# Side-chain changes in a minibinder against Imm1

The target was the immunity protein Imm1 from Bacillaceae.

Target sequence: MMKYSYKEFSPSLLAQIKEIEESLKEPIALLLKKYKSVFAEKNIDFGAGLEIEGENHFTPGYNSVVVIGITEEDDELLDLYMITIWKCERTWLGMPVSKNIPGCKITGELVEESVKEVLLELEEHIEEIWKED

Starting binder sequence: SSRLTLEPEVVKRRGKVPIKIRIYDENGNLIKELKMPYMPGVNMYIAVRFHIRNRVPGLTDETISEMARAVAEGVEEVVEGKVDEYRSRLVFEN

The predicted pose of the binder on its target:
Amino acid sequence: MMKYSYKEFSPSLLAQIKEIEESLKEPIALLLKKYKSVFAEKNIDFGAGLEIEGENHFTPGYNSVVVIGITEEDDELLDLYMITIWKCERTWLGMPVSKNIPGCKITGELVEESVKEVLLELEEHIEEIWKED
Amino acid sequence: SSRLTLEPEVVKRRGKVPIKIRIYDENGNLIKELKMPYMPGVNMYIAVRFHIRNRVPGLTDETISEMARAVAEGVEEVVEGKVDEYRSRLVFEN
């Protein structure tokens, strides 16, 4: 993850984050289409998506994450895998904290891998799950 | 018996998310097992929201977020309400 201090929160960084998030949507949809029928052979539901919490990329609590997961027909979660794209959080002495404590800083972390490399990692994990039979 | 502390590295940026939480007493007896992942912060909320969305199509994003938050808060409340009693016995498993 590439680390950013609050001073480095710029319009160009914001544009970079949004571009990566947008660029992932179509490839993830294709990934979902590819593997949903593959796992259906075993009565396993495959899901994939870009999950976002928060509205402002530069507000602590914002998190965008690529998530893949599988569940059985009984709705039991069997596997969940994620790759964080951008996270804005409060830190205290380099540790994430949920509350505004004296000495906290606002920091951001951005995925270092390209969109292509992120998708490759996801597909490698999916193939590992499939082989666990 | 093994134990885990709640540490920042448990909230991973990448990788397999724990989907079971086991709570043991000081003698190593299993008290409770929670199947939904509990992780401090945003990642657990997103994982729960993703799970609900993939099981209940057609709900609005607002409704799904409210349900996911209620589930995450319920798991967090149970763990936090017991933390002083079971502090050294929280176990996270994949």

All structures and outcomes here were computed rather than measured, with each effect resting on how a predicted interface was rated.

## Step 1: N43D and R55E

With N43D and R55E applied, predicted binding to the target was reduced. In the starting binder, loop residue N43 only grazed target N63, while R55, on the first helix, lay against target D75 and formed a salt bridge with it.

The variant could not be placed reliably, so its contacts were unknown. Adding negative charge opposite an acidic surface plausibly caused repulsion. The starting design remained the incumbent, the best design so far.

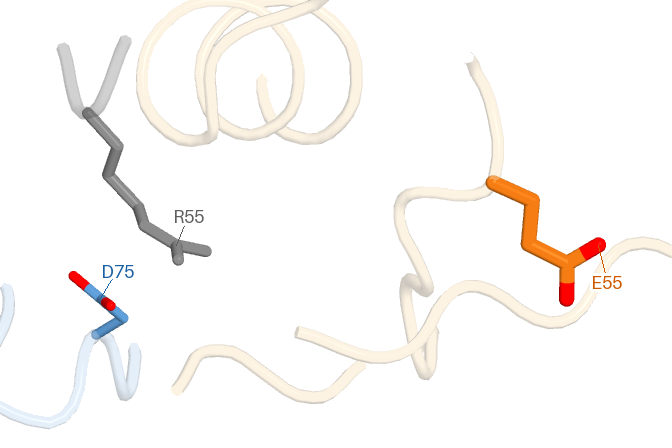
R55E near target D75, with the variant laid onto the earlier pose, the old side chain in gray, the new one in orange and the target in blue. In every panel, a dashed line is a polar contact in that particular model; only those that persist from model to model count as bonds in the text.

## Step 2: R14I, K16R and R55E

The R14I, K16R and R55E mutant was expected to bind less avidly than the incumbent. All three original residues had formed salt bridges: in a binder loop, R14 with target E113 and E121 and K16 with target D79, and on the helix, R55 with target D75.

Again, no trustworthy arrangement emerged. K16R preserved a positive charge, whereas R14I removed one and R55E reversed one. Suspicion fell on R55E, shared with the previous step, but it was never tested alone. The changes were dropped.

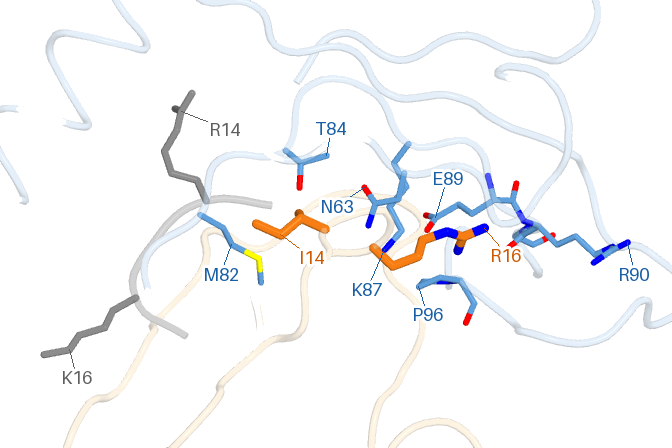
R14I and K16R, overlaid on the earlier pose, with target residues including M82, T84, K87 and E89.

## Step 3: V42A, H51F and R53K

Next came V42A, H51F and R53K, which together greatly helped predicted binding. On the binder helix, H51 had only brushed target T71, D75 and L77, whereas F51 settled against all three and E76. Binder K53 kept the salt bridge to target E51, and loop position 42 stayed peripheral.

The binder also shifted. Its R13 lost contacts with target M1 and T84, while its third strand engaged target D75 through a K32 salt bridge, L34 packing and a K35 backbone hydrogen bond. A phenyl ring may have suited target L77 better than polar histidine did, although its contribution was not isolated. All three changes were carried forward.

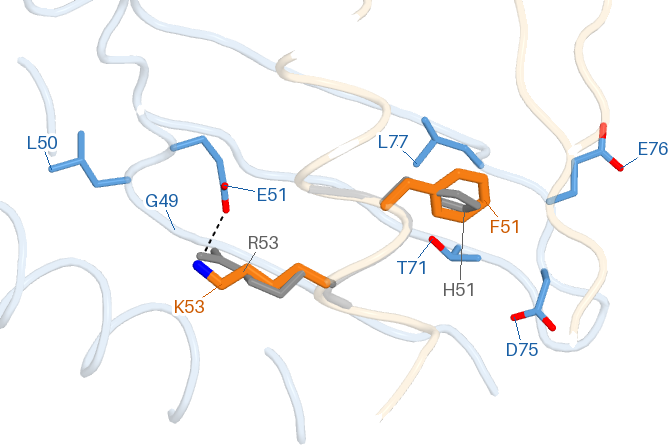
H51F and R53K with target residues including E51, T71, D75, E76 and L77.

## Step 4: E33R and F50L

With E33R and F50L in place, modelled binding was roughly maintained. Binder strand position 33 skimmed target D74 and D75 with either charge. On the helix, L50 kept the contacts F50 had made with target G47, A48, V67 and I68, but gave up E51, G69 and L80.

A smaller hydrophobic residue thus seemed tolerable, perhaps aided by gains nearby, such as a hydrogen bond from binder N43 to target E53. Without a clear advantage for the variant, the incumbent stayed.

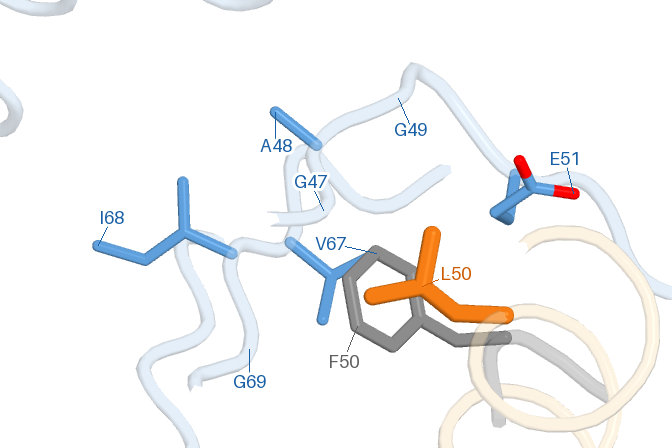
F50L with target G47, A48, G49, E51, V67, I68 and G69.

## Step 5: R49S

The R49S mutant was predicted to bind far more avidly than the incumbent. On the binder helix, R49 had formed a salt bridge with target E51, which serine hardly reached. Elsewhere, binder K35 gained a salt bridge to target D74 and a hydrogen bond to its backbone, and binder N43 bonded to target E53, although N43 and F51 lost some packing.

Binder K53 already paired with target E51, so a second long, charged side chain may have added little while hindering the fit. A salt bridge was evidently not always worth its space. R49S joined the incumbent.

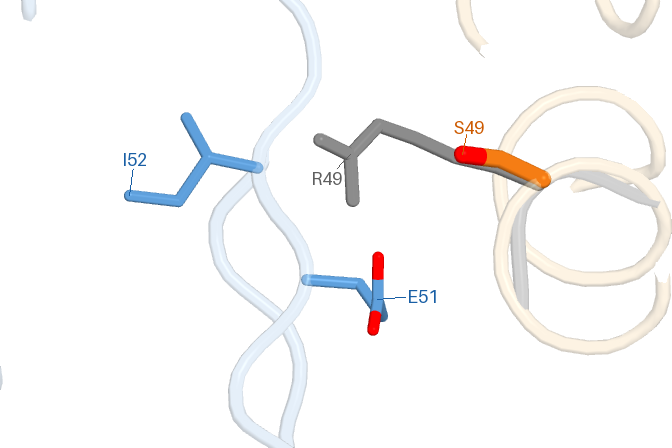
R49S beside target E51 and I52.

## Step 6: M39W and K53R

Consider M39W and K53R, a pair that helped computed binding. In the binder loop, M39 had rested on target L80, and the broader tryptophan spread across L77, D79 and L80. K53R restored the original arginine and kept the salt bridge to target E51.

Binder S49 now hydrogen-bonded to target E51 and binder I46 traded target E53 for I52, while a salt bridge from binder R69 to target E53 disappeared. Wider coverage of the target leucines was a plausible source of the gain, though neither change was tried separately. Both were kept.

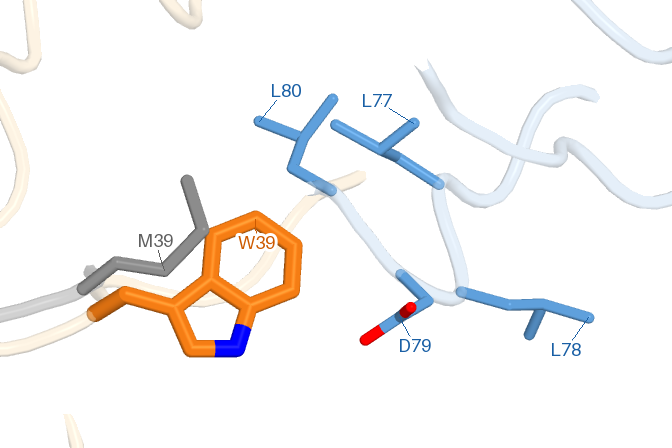
M39W with target L77, L78, D79 and L80.

## Step 7: K35Y

With K35Y applied, predicted binding was reduced. Tyrosine preserved this binder strand position's backbone hydrogen bonds with target D75 and L77, along with its packing against E76. It lost the hydrogen bond to the backbone of target D74, and binder N43 lost its bond to target E53.

A flexible, positive side chain probably suited this acidic loop better than a neutral ring. K35 was retained.

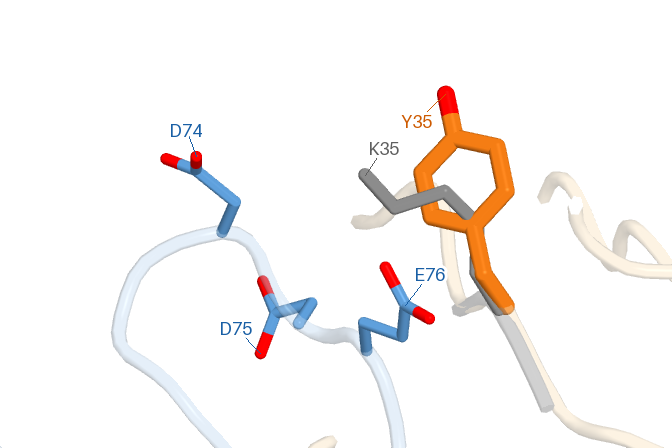
K35Y beside target D74, D75 and E76.

## Step 8: I46S, S49Q and F51K

The I46S, S49Q and F51K mutant was expected to bind much less avidly than the incumbent. On the binder helix, I46 had nestled among target E51, I52, V65 and M82. Serine kept only V65 and added a hydrogen bond to N63. Binder Q49 bonded to target E51 and the I52 backbone, while binder K51 bonded to target T71 and the D75 backbone.

The new hydrogen bonds apparently could not replace hydrophobic packing, perhaps because polar groups must give up bonds to water when they enter an interface. The incumbent stood.

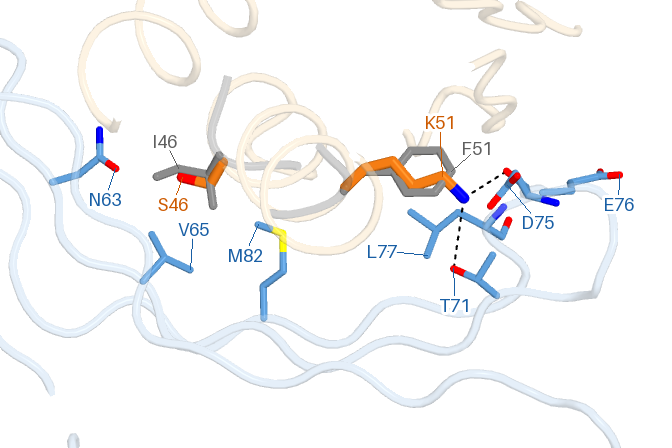
I46S and F51K with target residues including N63, V65, T71, D75, L77 and M82.

## Step 9: E33R, L34F and Y45D

The next changes were E33R, L34F and Y45D, and they badly hurt modelled binding. On the binder strand, R33 stayed marginal and F34 leaned on target D75 as leucine had. On the helix, Y45 had lain against target E53, so its replacement put one carboxylate beside another.

That repulsion was a likely contributor, though binder K35 also lost its bond to the target D74 backbone, and L34F could have shared the blame. None was adopted.

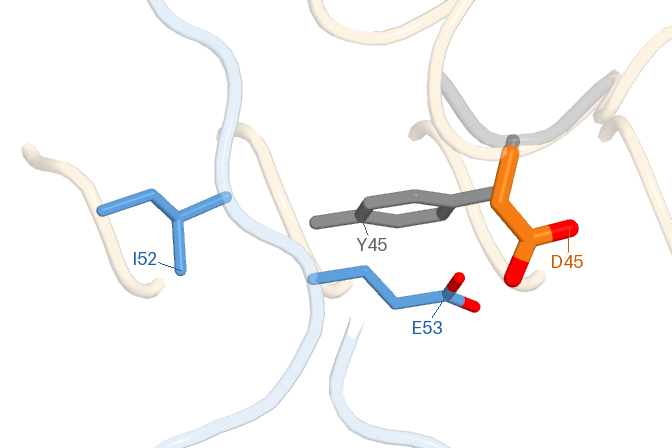
Y45D beside target I52 and E53.

## Step 10: K32L, L34I and I46E

With K32L, L34I and I46E applied, predicted binding fell sharply. The variant had no dependable placement, leaving only the old contacts as clues. K32L removed the binder strand's salt bridge to target D75, and L34I reshaped a side chain touching the same residue.

I46E put an acid where the helix had met target V65, M82 and E51, which would be expected to bury a charge near a like charge. The incumbent was unchanged.

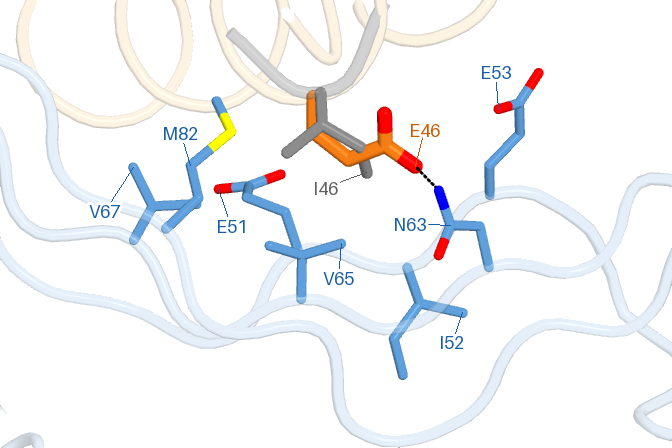
I46E with target residues including E51, I52, V65 and M82.

## Step 11: L34I, Y45M and F50Y

The L34I, Y45M and F50Y mutant was computed to bind far less avidly than the incumbent. Binder I34 still touched target D75, and binder M45 still touched target E53. On the helix, Y50 gained a hydrogen bond to the target G69 backbone but lost packing against A48 and I68.

Binder K35 and N43 also lost their bonds to target D74 and E53, respectively. The added hydroxyl may have unsettled the ring, but the three changes could not be disentangled. All were discarded.

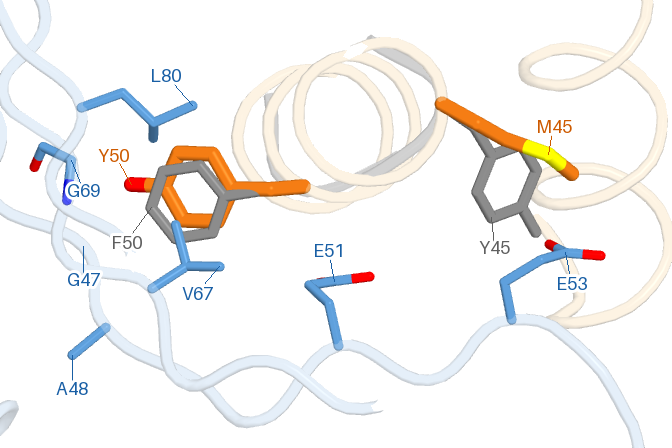
F50Y and Y45M with target G47, A48, E51, E53, V67, G69 and L80.

## Step 12: I46K, S49N and R53Y

Take I46K, S49N and R53Y, which together severely hurt predicted binding. Before these changes, all three helix positions had engaged target E51. Afterwards, binder K46 kept target V65 and M82 and bonded to N63, but left E51 and I52. Binder N49 scarcely reached target E51, and Y53 found no stable partner.

Losing the salt bridge and the neighbouring hydrogen bond, while placing a charge in a hydrophobic patch, probably accounted for the drop. The incumbent held.

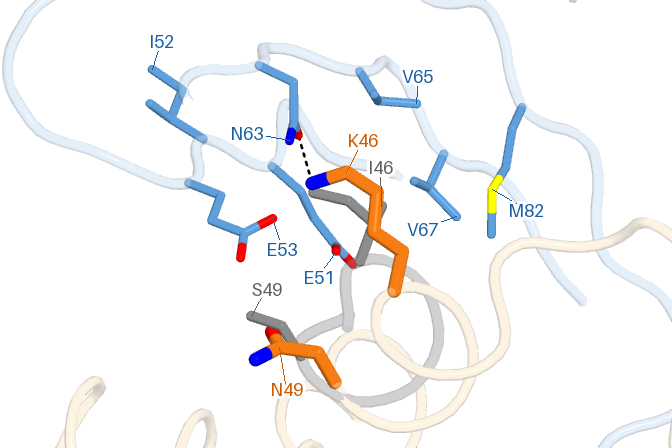
I46K and S49N with target residues including E51, I52, N63, V65 and M82.

## Step 13: L34R

With L34R alone, modelled binding was greatly reduced. Leucine on the binder strand had rested against target D75. Arginine instead bonded to that residue's backbone and lay along target E76 and L77.

Its binder neighbour K35 lost both the backbone pairing with target D75 and L77 and the bond to D74. A positive charge near acidic residues thus seemed a poor trade when it disturbed the strand's alignment. L34 stayed.

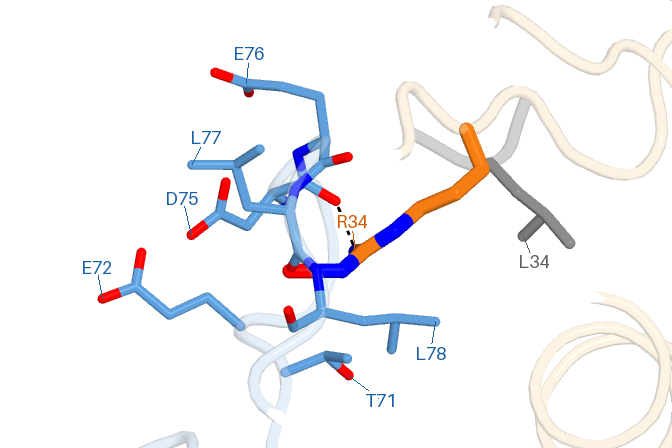
L34R with target T71, E72, D75, E76, L77 and L78.

## Step 14: L34A and R55F

The L34A and R55F mutant was expected to bind less avidly than the incumbent. Alanine on the binder strand made only faint contact with target D75. On the helix, F55 covered target D45, F46, G47 and T71, but could not reproduce arginine's salt bridges to D45 and D75.

Binder K32 lost its salt bridge to target D75 as well. The extra aromatic packing apparently did not offset the looser hold on that aspartate, and neither change was kept.

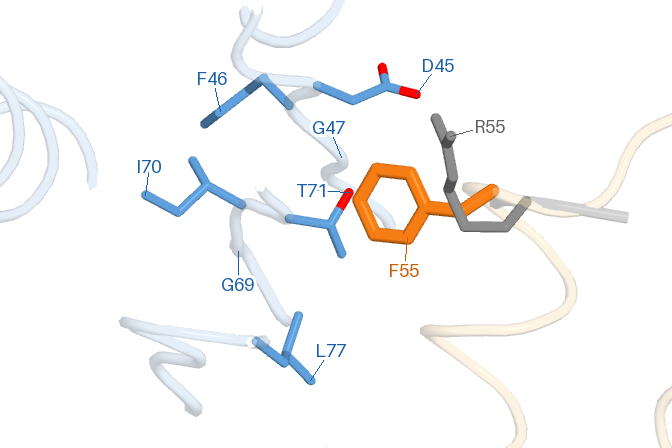
R55F with target residues including D45, F46, G47 and T71.

## Step 15: K35R, F50W and F51E

Then came K35R, F50W and F51E, a combination that hurt computed binding. On the binder strand, R35 kept lysine's contacts and added salt bridges to target D74 and E76. On the helix, F50W cost the contacts with target A48 and I68, while F51E cost the one with T71 and left an acid against L77.

Poorer helix packing may have outweighed any benefit from the arginine, whose separate effect remained unknown. The incumbent was retained.

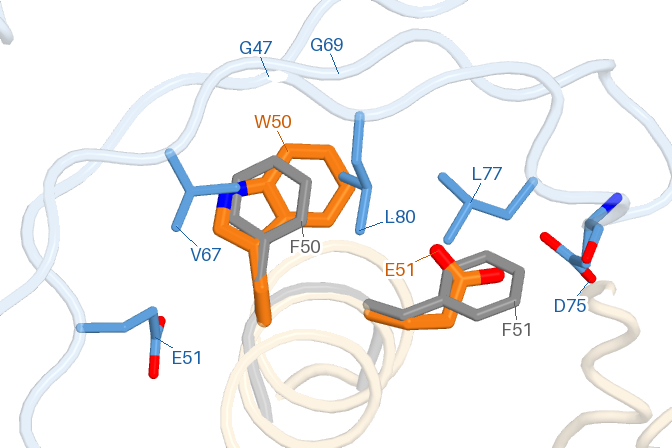
F50W and F51E with target G47, E51, V67, G69, D75, L77 and L80.

## Step 16: L34H

With L34H applied, predicted binding dropped steeply. Histidine on the binder strand still lay against target D75 and added a hydrogen bond to its backbone. However, binder K35 lost its bond to target D74, N43 its bond to target E53, and I46 its contact with target I52.

As with arginine, a polar replacement seemed to gain a local bond at the expense of others, though these contacts did not fully explain so large a drop. The change was rejected.

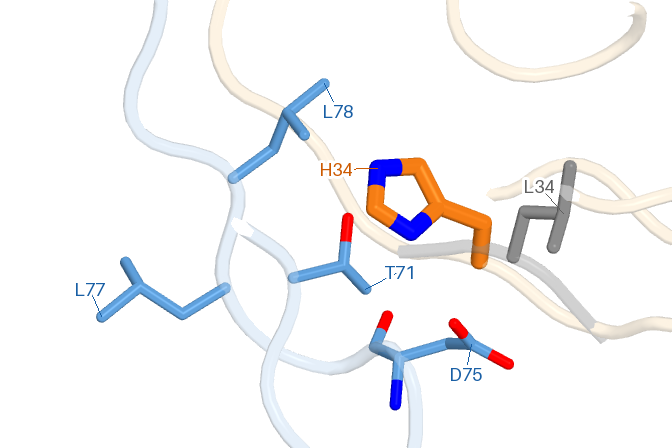
L34H with target T71, D75, L77 and L78.

## The final design

The best design overall was the incumbent from step 6, predicted to bind far better than the start. It carried M39W, V42A, R49S and H51F, with position 53 back at arginine.

Final binder sequence: SSRLTLEPEVVKRRGKVPIKIRIYDENGNLIKELKMPYWPGANMYIAVSFFIRNRVPGLTDETISEMARAVAEGVEEVVEGKVDEYRSRLVFEN

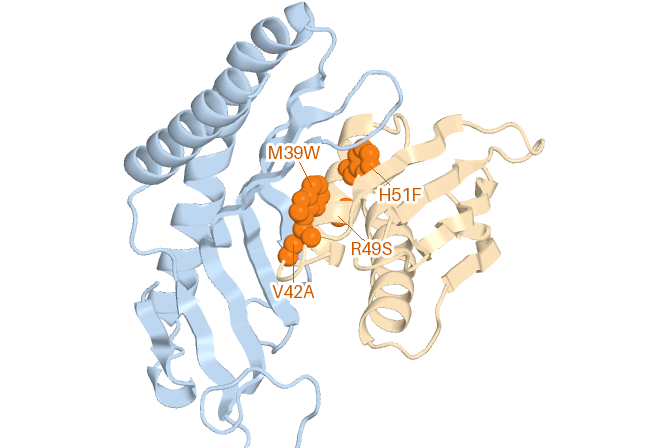
The final complex, with the target in pale blue, the binder in pale orange and side chains that differ from the start as orange spheres.

## What Imm1 wanted from a binder

The predictions favored a hydrophobic centre: binder I46 against target I52, V65 and M82, binder F50 over the target strands around G47 and V67, and the binder's aromatic F51 and W39 against target L77. Leucine appeared tolerable at position 50, while variants with tyrosine or tryptophan there fared worse, always alongside other changes.

Around that centre, they favored positive binder residues facing target acids: K32 at D75, K35 near D74, R53 at E51, and R55 at D45 and D75. Binder position 49 did much better with a small serine than with arginine. Leucine was preferred at position 34, beside the backbone pairing of binder K35 with target D75 and L77.

The clearest changes to avoid, each tested alone, were arginine or histidine at binder position 34 and tyrosine at 35. Combined changes also argued against acids at 43, 45 or 55, polar or charged residues at 46, and charges at 51. Added hydrogen bonds and salt bridges generally failed to improve predicted binding when the hydrophobic centre or the strand's hold on the acidic loop was weakened.